The target is a PWI domain-containing protein from Enterobacteriaceae.

Target sequence: MKQTSAEEFIEIWNRQKKKEGDAIQQAAPSMIPNILGKAVVTLISQNQQLTTESLINYLEDQLQRTQGNLLESWNQTALQFLKDSASPK

Starting minibinder sequence: MKRLLEEFEEYRESTMKELRSKLKKVKEASENSSSSTISAYQRIIDNIEKGFKKIADFFRKLYLEEENN

Structure prediction before any mutation:
Amino acid sequence: MKQTSAEEFIEIWNRQKKKEGDAIQQAAPSMIPNILGKAVVTLISQNQQLTTESLINYLEDQLQRTQGNLLESWNQTALQFLKDSASPK
Amino acid sequence: MKRLLEEFEEYRESTMKELRSKLKKVKEASENSSSSTISAYQRIIDNIEKGFKKIADFFRKLYLEEENN
């Protein structure tokens, strides 16, 4: 009985986590302008040159700082977008 | 979904506060306070807030669907 209740709780928790993960992923392309816009404002406010390299470095740092929260996938999506746009593929 | 919406709104509030503070500092520190540069910053920040509102509405809609079921 205790095992069955624990299995039911885990299943409900996993279903909720999947719903949240799906919503986060669905929003990720729409968040690209926000992530990049914040990066641009931040770099310029710090008197750093605005280049593809400085943006990539900023986003790599942000990705590291946001591991395990909702921003991780959004930072990764924006970082990948920038890398894809900067290279000939 | 309530937890995701709450976490997102905290990120939105913190981000908007940070960006507006940075713009204020740029205005104060710049001897070359080009109005076109300041206007570009303001437009970027305004678009960021519009984007936040769009995502907040999406998460709120999903939260309300969860409540109604």

Every structure and outcome described here was predicted by computation rather than measured.

## Tyr41 to Phe

Changing Tyr41 to Phe, in the binder's second helix, was predicted to be beneficial. Tyrosine had rested against the target's Ile44, while phenylalanine reached the target's Val41 too. Dropping the hydroxyl probably suited this hydrophobic patch, and the change was kept.

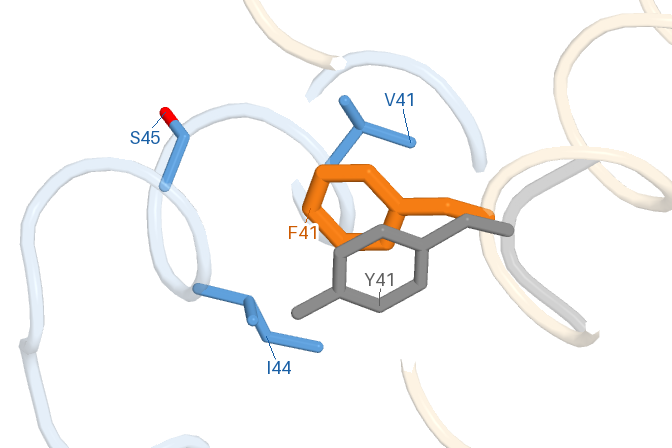
Tyr41 to Phe, with the old side chain in gray, the new one in orange, and target residues Val41, Ile44 and Ser45 in blue. Each close-up shows one of several predicted models, with close polar atoms joined by dashes; a bond that most other predictions lack is treated as absent in the text.

## Arg3 to Trp

In the binder's first helix, Arg3 to Trp ranked lower than the best design so far and was dropped. Arginine had formed a salt bridge with the target's Glu20, which the uncharged tryptophan only grazed. The binder's Leu4 also lost contact with Glu20, suggesting that the bulky ring disturbed its neighbor.

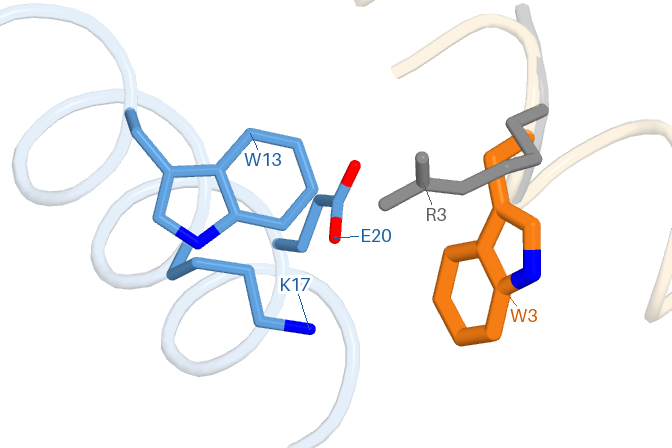
Arg3 to Trp, beside target residues Trp13, Lys17 and Glu20.

## Arg3 to Val, Glu7 to Gln, Phe59 to Leu

A mutant combining Arg3 to Val and Glu7 to Gln in the first helix with Phe59 to Leu in the second scored far below the best design so far. Previously, Arg3 had paired with the target's Glu20, Glu7 had brushed its Leu70, and Phe59 had lain against its Ala23, Ala27 and Trp74. The mutant could not be placed reliably on the target, and no single change can take the blame.

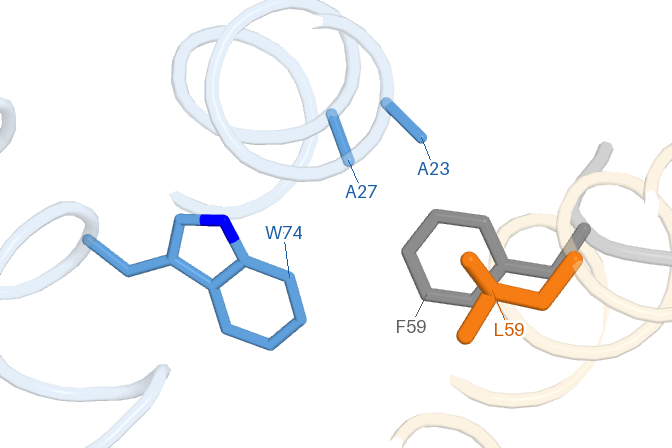
Phe59 to Leu, with target residues Ala23, Ala27 and Trp74.

## Leu4 to Phe

Leu4 to Phe, in the first helix, was predicted to be strongly deleterious. Leucine had fitted against the target's Glu20 and Ile24, but with phenylalanine the whole binding arrangement became uncertain. The rigid ring may have been too large for this spot.

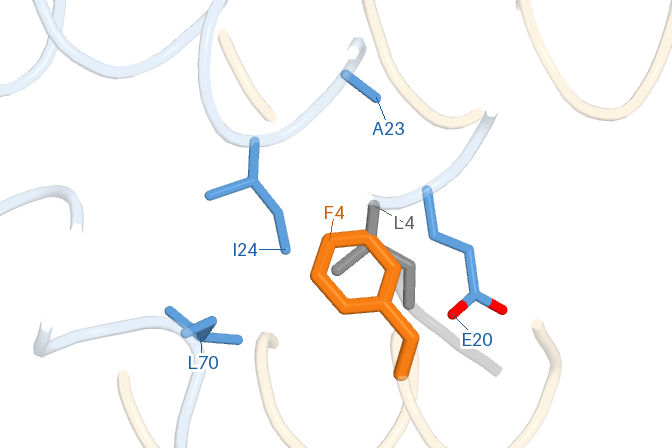
Leu4 to Phe, among target residues Glu20, Ala23, Ile24 and Leu70.

## Glu7 to Met

Another first-helix mutant, Glu7 to Met, ranked far lower than the best design so far. Glutamate had only skimmed the target's Leu70, yet replacing it left no trustworthy model of the complex. So light a contact does not explain the loss.

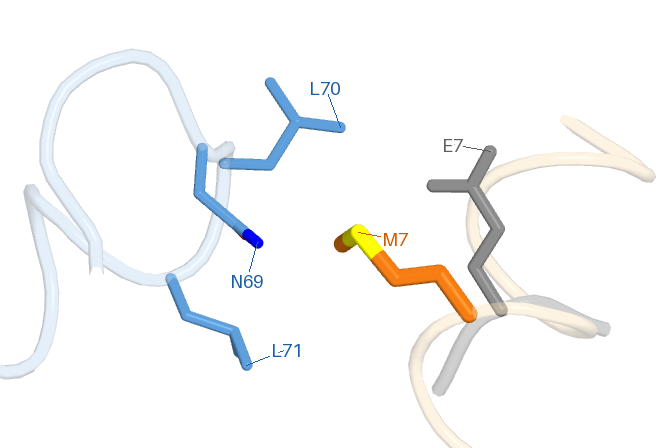
Glu7 to Met, near target residues Asn69, Leu70 and Leu71.

## Ile55 to Val

Ile55 to Val, in the second helix, scored above the best design so far and was carried forward. Valine, one carbon smaller, kept isoleucine's contacts with the target's Ala27 and Met31, and the binder's Phe8 now reached Met31 too. The shorter side chain may have let its neighbors settle around that methionine.

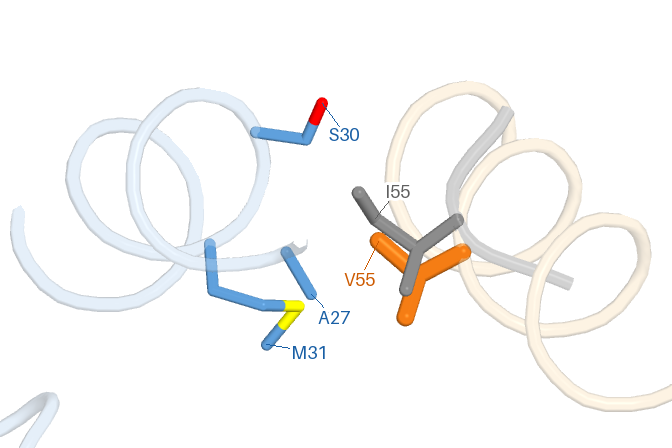
Ile55 to Val, with target residues Ala27, Ser30 and Met31.

## Ile48 to Val

The same trim elsewhere in that helix, Ile48 to Val, was predicted to be harmful. Both residues sat against the target's Asn34 and Gly37, but the mutant lacked a backbone hydrogen bond to Asn34. That loss may have outweighed new contacts from the binder's Lys22 and Phe52 to the target's Val41 and Asn34, respectively.

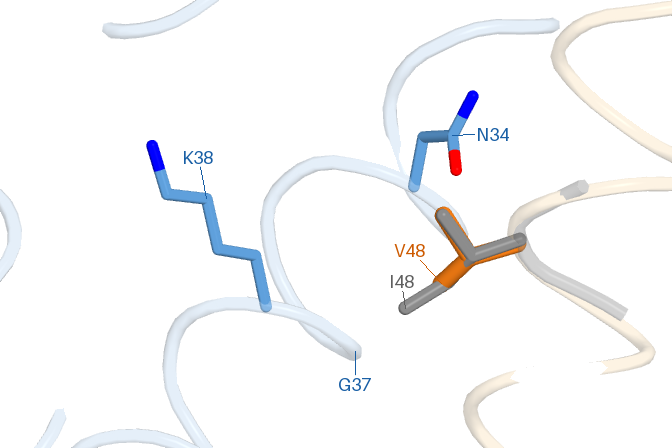
Ile48 to Val, beside target residues Asn34, Gly37 and Lys38.

## Phe41 to Glu

Changing the binder's Phe41 to Glu gave a mutant that ranked far lower. The ring had covered the target's Val41 and Ile44, whereas glutamate hardly reached Ile44, and the binder's Lys22 lost touch with the target's Thr42. A carboxylate prefers water to hydrocarbon, which probably made it a poor partner for this patch.

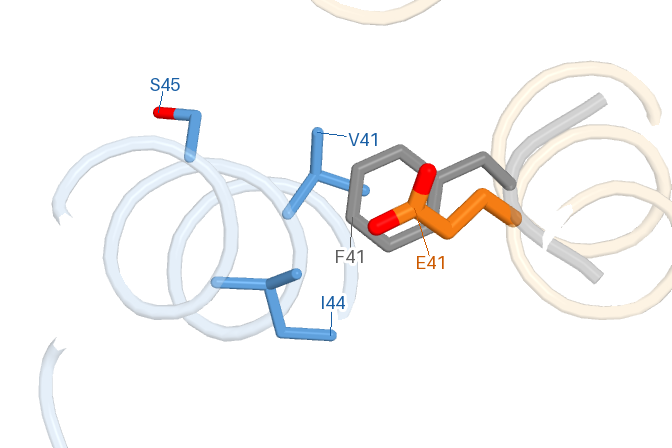
Phe41 to Glu, with target residues Val41, Ile44 and Ser45.

## Phe41 to Leu

At the same position, Phe41 to Leu was predicted to be helpful and joined the best design so far. Leucine preserved the contacts with the target's Val41 and Ile44, and the binder's Ile45 now met that valine as well. A smaller, still hydrophobic side chain seems to have let the helices fit together more closely.

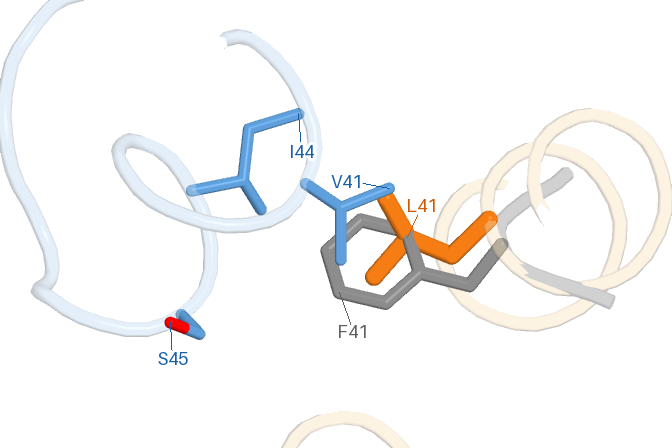
Phe41 to Leu, with target residues Val41, Ile44 and Ser45.

## Ser33 to Tyr

Ser33 to Tyr, in the loop between the binder's helices, was predicted to be neutral and was not kept. Serine had made no lasting contact, while tyrosine leaned on the target's Ile44 and hydrogen-bonded to the backbone of Ile44 and Ser45. The cost of ordering a loop and displacing water may have offset these additions.

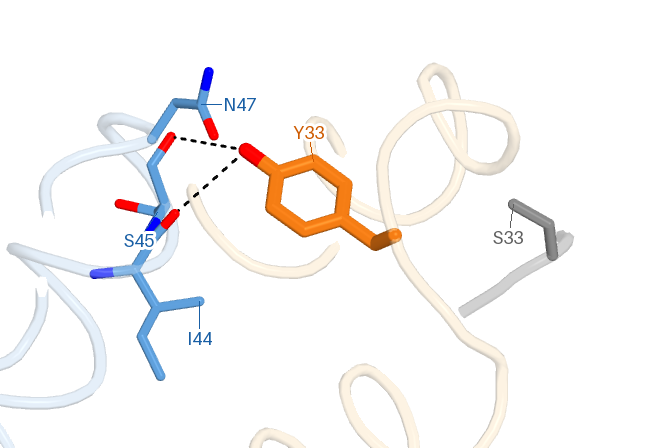
Ser33 to Tyr near target residues Ile44, Ser45 and Asn47, with the old binder overlaid on the new pose.

## Glu9 to Leu, Ser33 to Tyr, Glu67 to Leu

Combined with Glu9 to Leu in the first helix and Glu67 to Leu in the second, Ser33 to Tyr ranked higher, and all three changes were kept. Tyrosine again engaged the target's Ile44 and Ser45, while binder positions 9 and 67 had no consistent target contact before or after. Since tyrosine alone had been neutral, one or both leucines presumably contributed, perhaps through helix stability or reduced negative charge. The contacts do not show how.

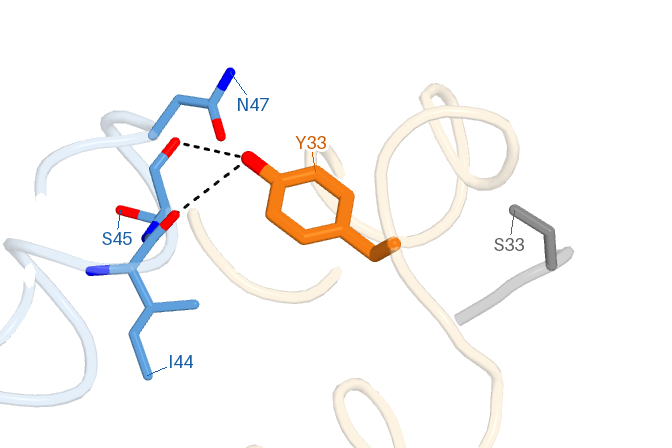
Ser33 to Tyr beside target residues Ile44, Ser45 and Asn47, with the old binder superimposed on the new pose.

## Arg3 to Ser

Arg3 to Ser scored level with the best design so far and was not adopted. Serine made no stable contact, giving up the salt bridge with the target's Glu20 but also removing a positive charge near its Lys17. Those effects may have cancelled out. Elsewhere, the binder's Tyr33 gained a hydrogen bond to the target's Asn47, and the binder's Leu4 parted from the target's Leu70.

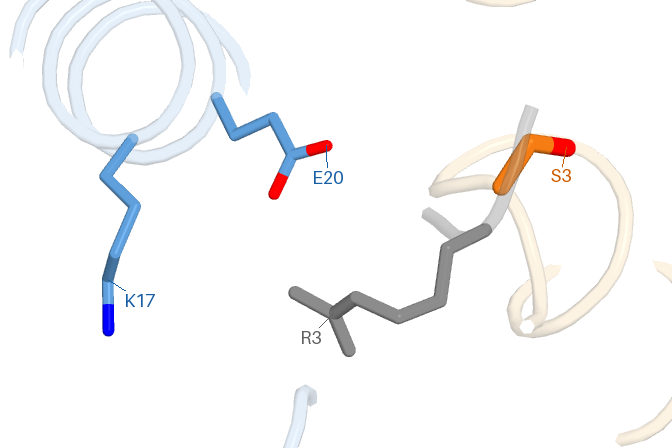
Arg3 to Ser, with target residues Lys17 and Glu20.

## Phe59 to Met

Phe59 to Met was predicted to be harmless, though it was not carried forward. Phenylalanine had touched the target's Ala23, Ala27 and Trp74, while methionine found no steady partner. The ring's contacts were apparently dispensable in this design.

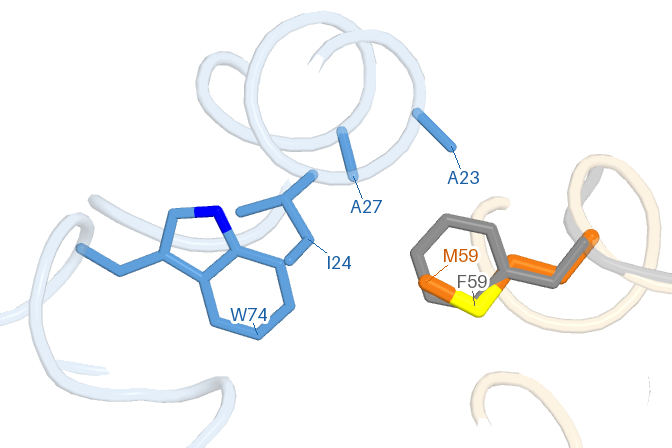
Phe59 to Met, near target residues Ala23, Ile24, Ala27 and Trp74.

## Arg3 to Asn, Tyr11 to Met, Ile48 to Ser

Together, Arg3 to Asn, Tyr11 to Met and Ile48 to Ser scored below the best design so far. In the first helix, methionine extended tyrosine's contact with the target's Leu71 to Leu70 and Trp74, but asparagine lost the salt bridge to the target's Glu20. Serine kept the backbone hydrogen bond to the target's Asn34 while giving up the packing against Asn34 and Gly37. Other contacts shifted along both helices. Lost packing may have mattered, but the changes' effects cannot be separated.

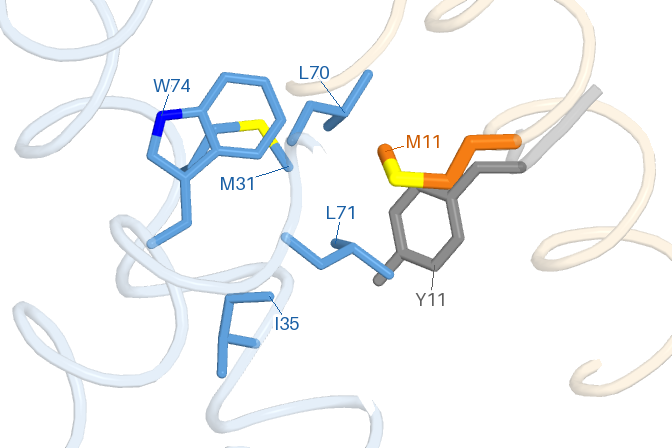
Tyr11 to Met, among target residues Met31, Ile35, Leu70, Leu71 and Trp74.

## Phe52 to Leu

In the second helix, Phe52 to Leu ranked about the same, so phenylalanine stayed. Leucine retained the contact with the target's Met31 and added Asn34, suggesting that an aromatic ring was not essential here.

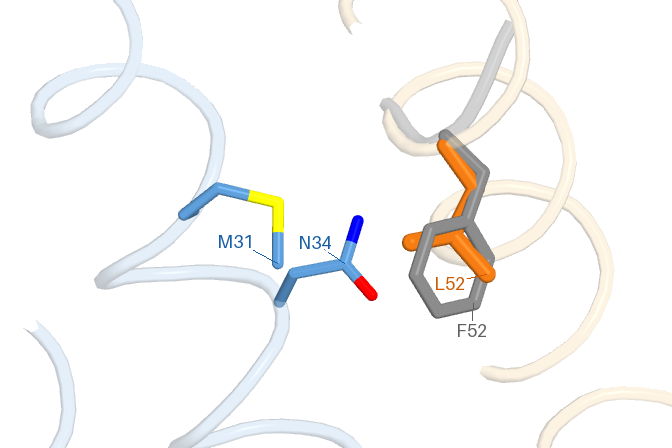
Phe52 to Leu, with target residues Met31 and Asn34.

## Leu4 to Met

Leu4 to Met was predicted to be neutral and was set aside. Methionine kept leucine's contacts with the target's Glu20, Ile24 and Leu70 and also reached Ala23. Its flexible chain probably adapted to the space that leucine had filled.

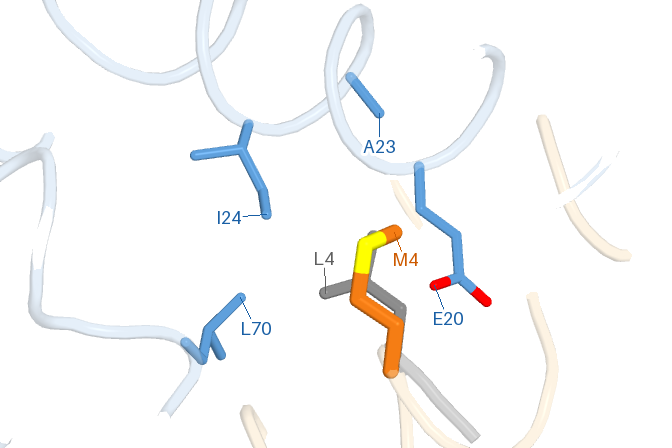
Leu4 to Met, among target residues Glu20, Ala23, Ile24 and Leu70.

## Leu4 to Ile, Phe59 to Val, Leu62 to Phe

The combination of Leu4 to Ile, Phe59 to Val and Leu62 to Phe was predicted to be very harmful. Isoleucine traded the target's Glu20 for Gly21, and valine touched the target's Ile24 instead of Ala23, Ala27 and Trp74. Position 62, late in the second helix, stayed against the target's Ala23, while the binder's Phe8 lost the target's Met31. Isoleucine and valine branch close to the backbone and may have altered the fit, but none of these changes was tested alone.

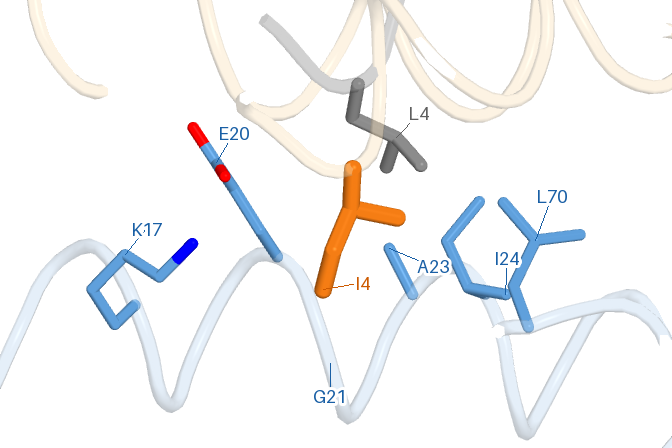
Leu4 to Ile, with target residues including Glu20, Gly21, Ile24 and Leu70.

## What the predictions favor

The best design overall carried Glu9 to Leu, Ser33 to Tyr, Tyr41 to Leu, Ile55 to Val and Glu67 to Leu. It ranked far higher than the start, and its interface was predicted with confidence.

Final sequence: MKRLLEEFLEYRESTMKELRSKLKKVKEASENYSSSTISALQRIIDNIEKGFKKVADFFRKLYLEELNN

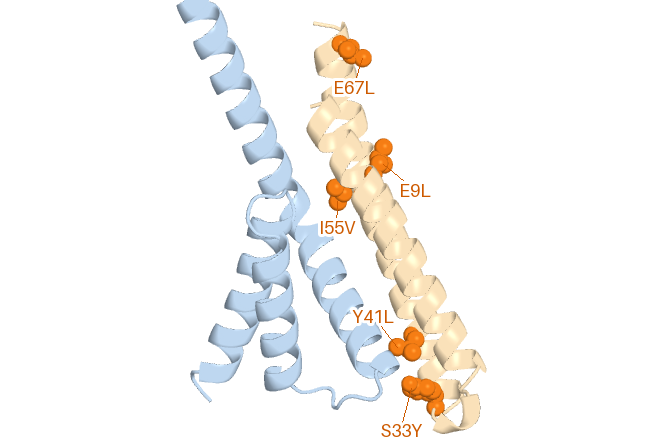
The final complex, with the target in pale blue, the binder in pale orange, and side chains that differ from the start as orange spheres.

The predictions favor two helices presenting a largely hydrophobic face. On the binder's first helix, Leu4, Phe8 and Tyr11 covered the target's Ile24, Met31, Leu70, Leu71 and Trp74. On the second, Leu41, Ile44 and Ile45 gathered around the target's Val41, Ile48 met its Asn34 and Gly37, and Phe52 and Val55 met its Met31. The binder's Arg3 and Glu18 added salt bridges to the target's Glu20 and Lys38, and its Tyr33 bonded to the target's backbone.

In the binder, the preferred side chains are leucine at 41, valine at 55, isoleucine at 48, and leucine or methionine at 4. Tyrosine at 33 is favored in company with leucines at 9 and 67, while serine at 3, leucine at 52 and methionine at 59 are each tolerated. The predictions argue against a negative charge at 41, bulky rings at 3 or 4, methionine in place of Glu7, and shortening Ile48.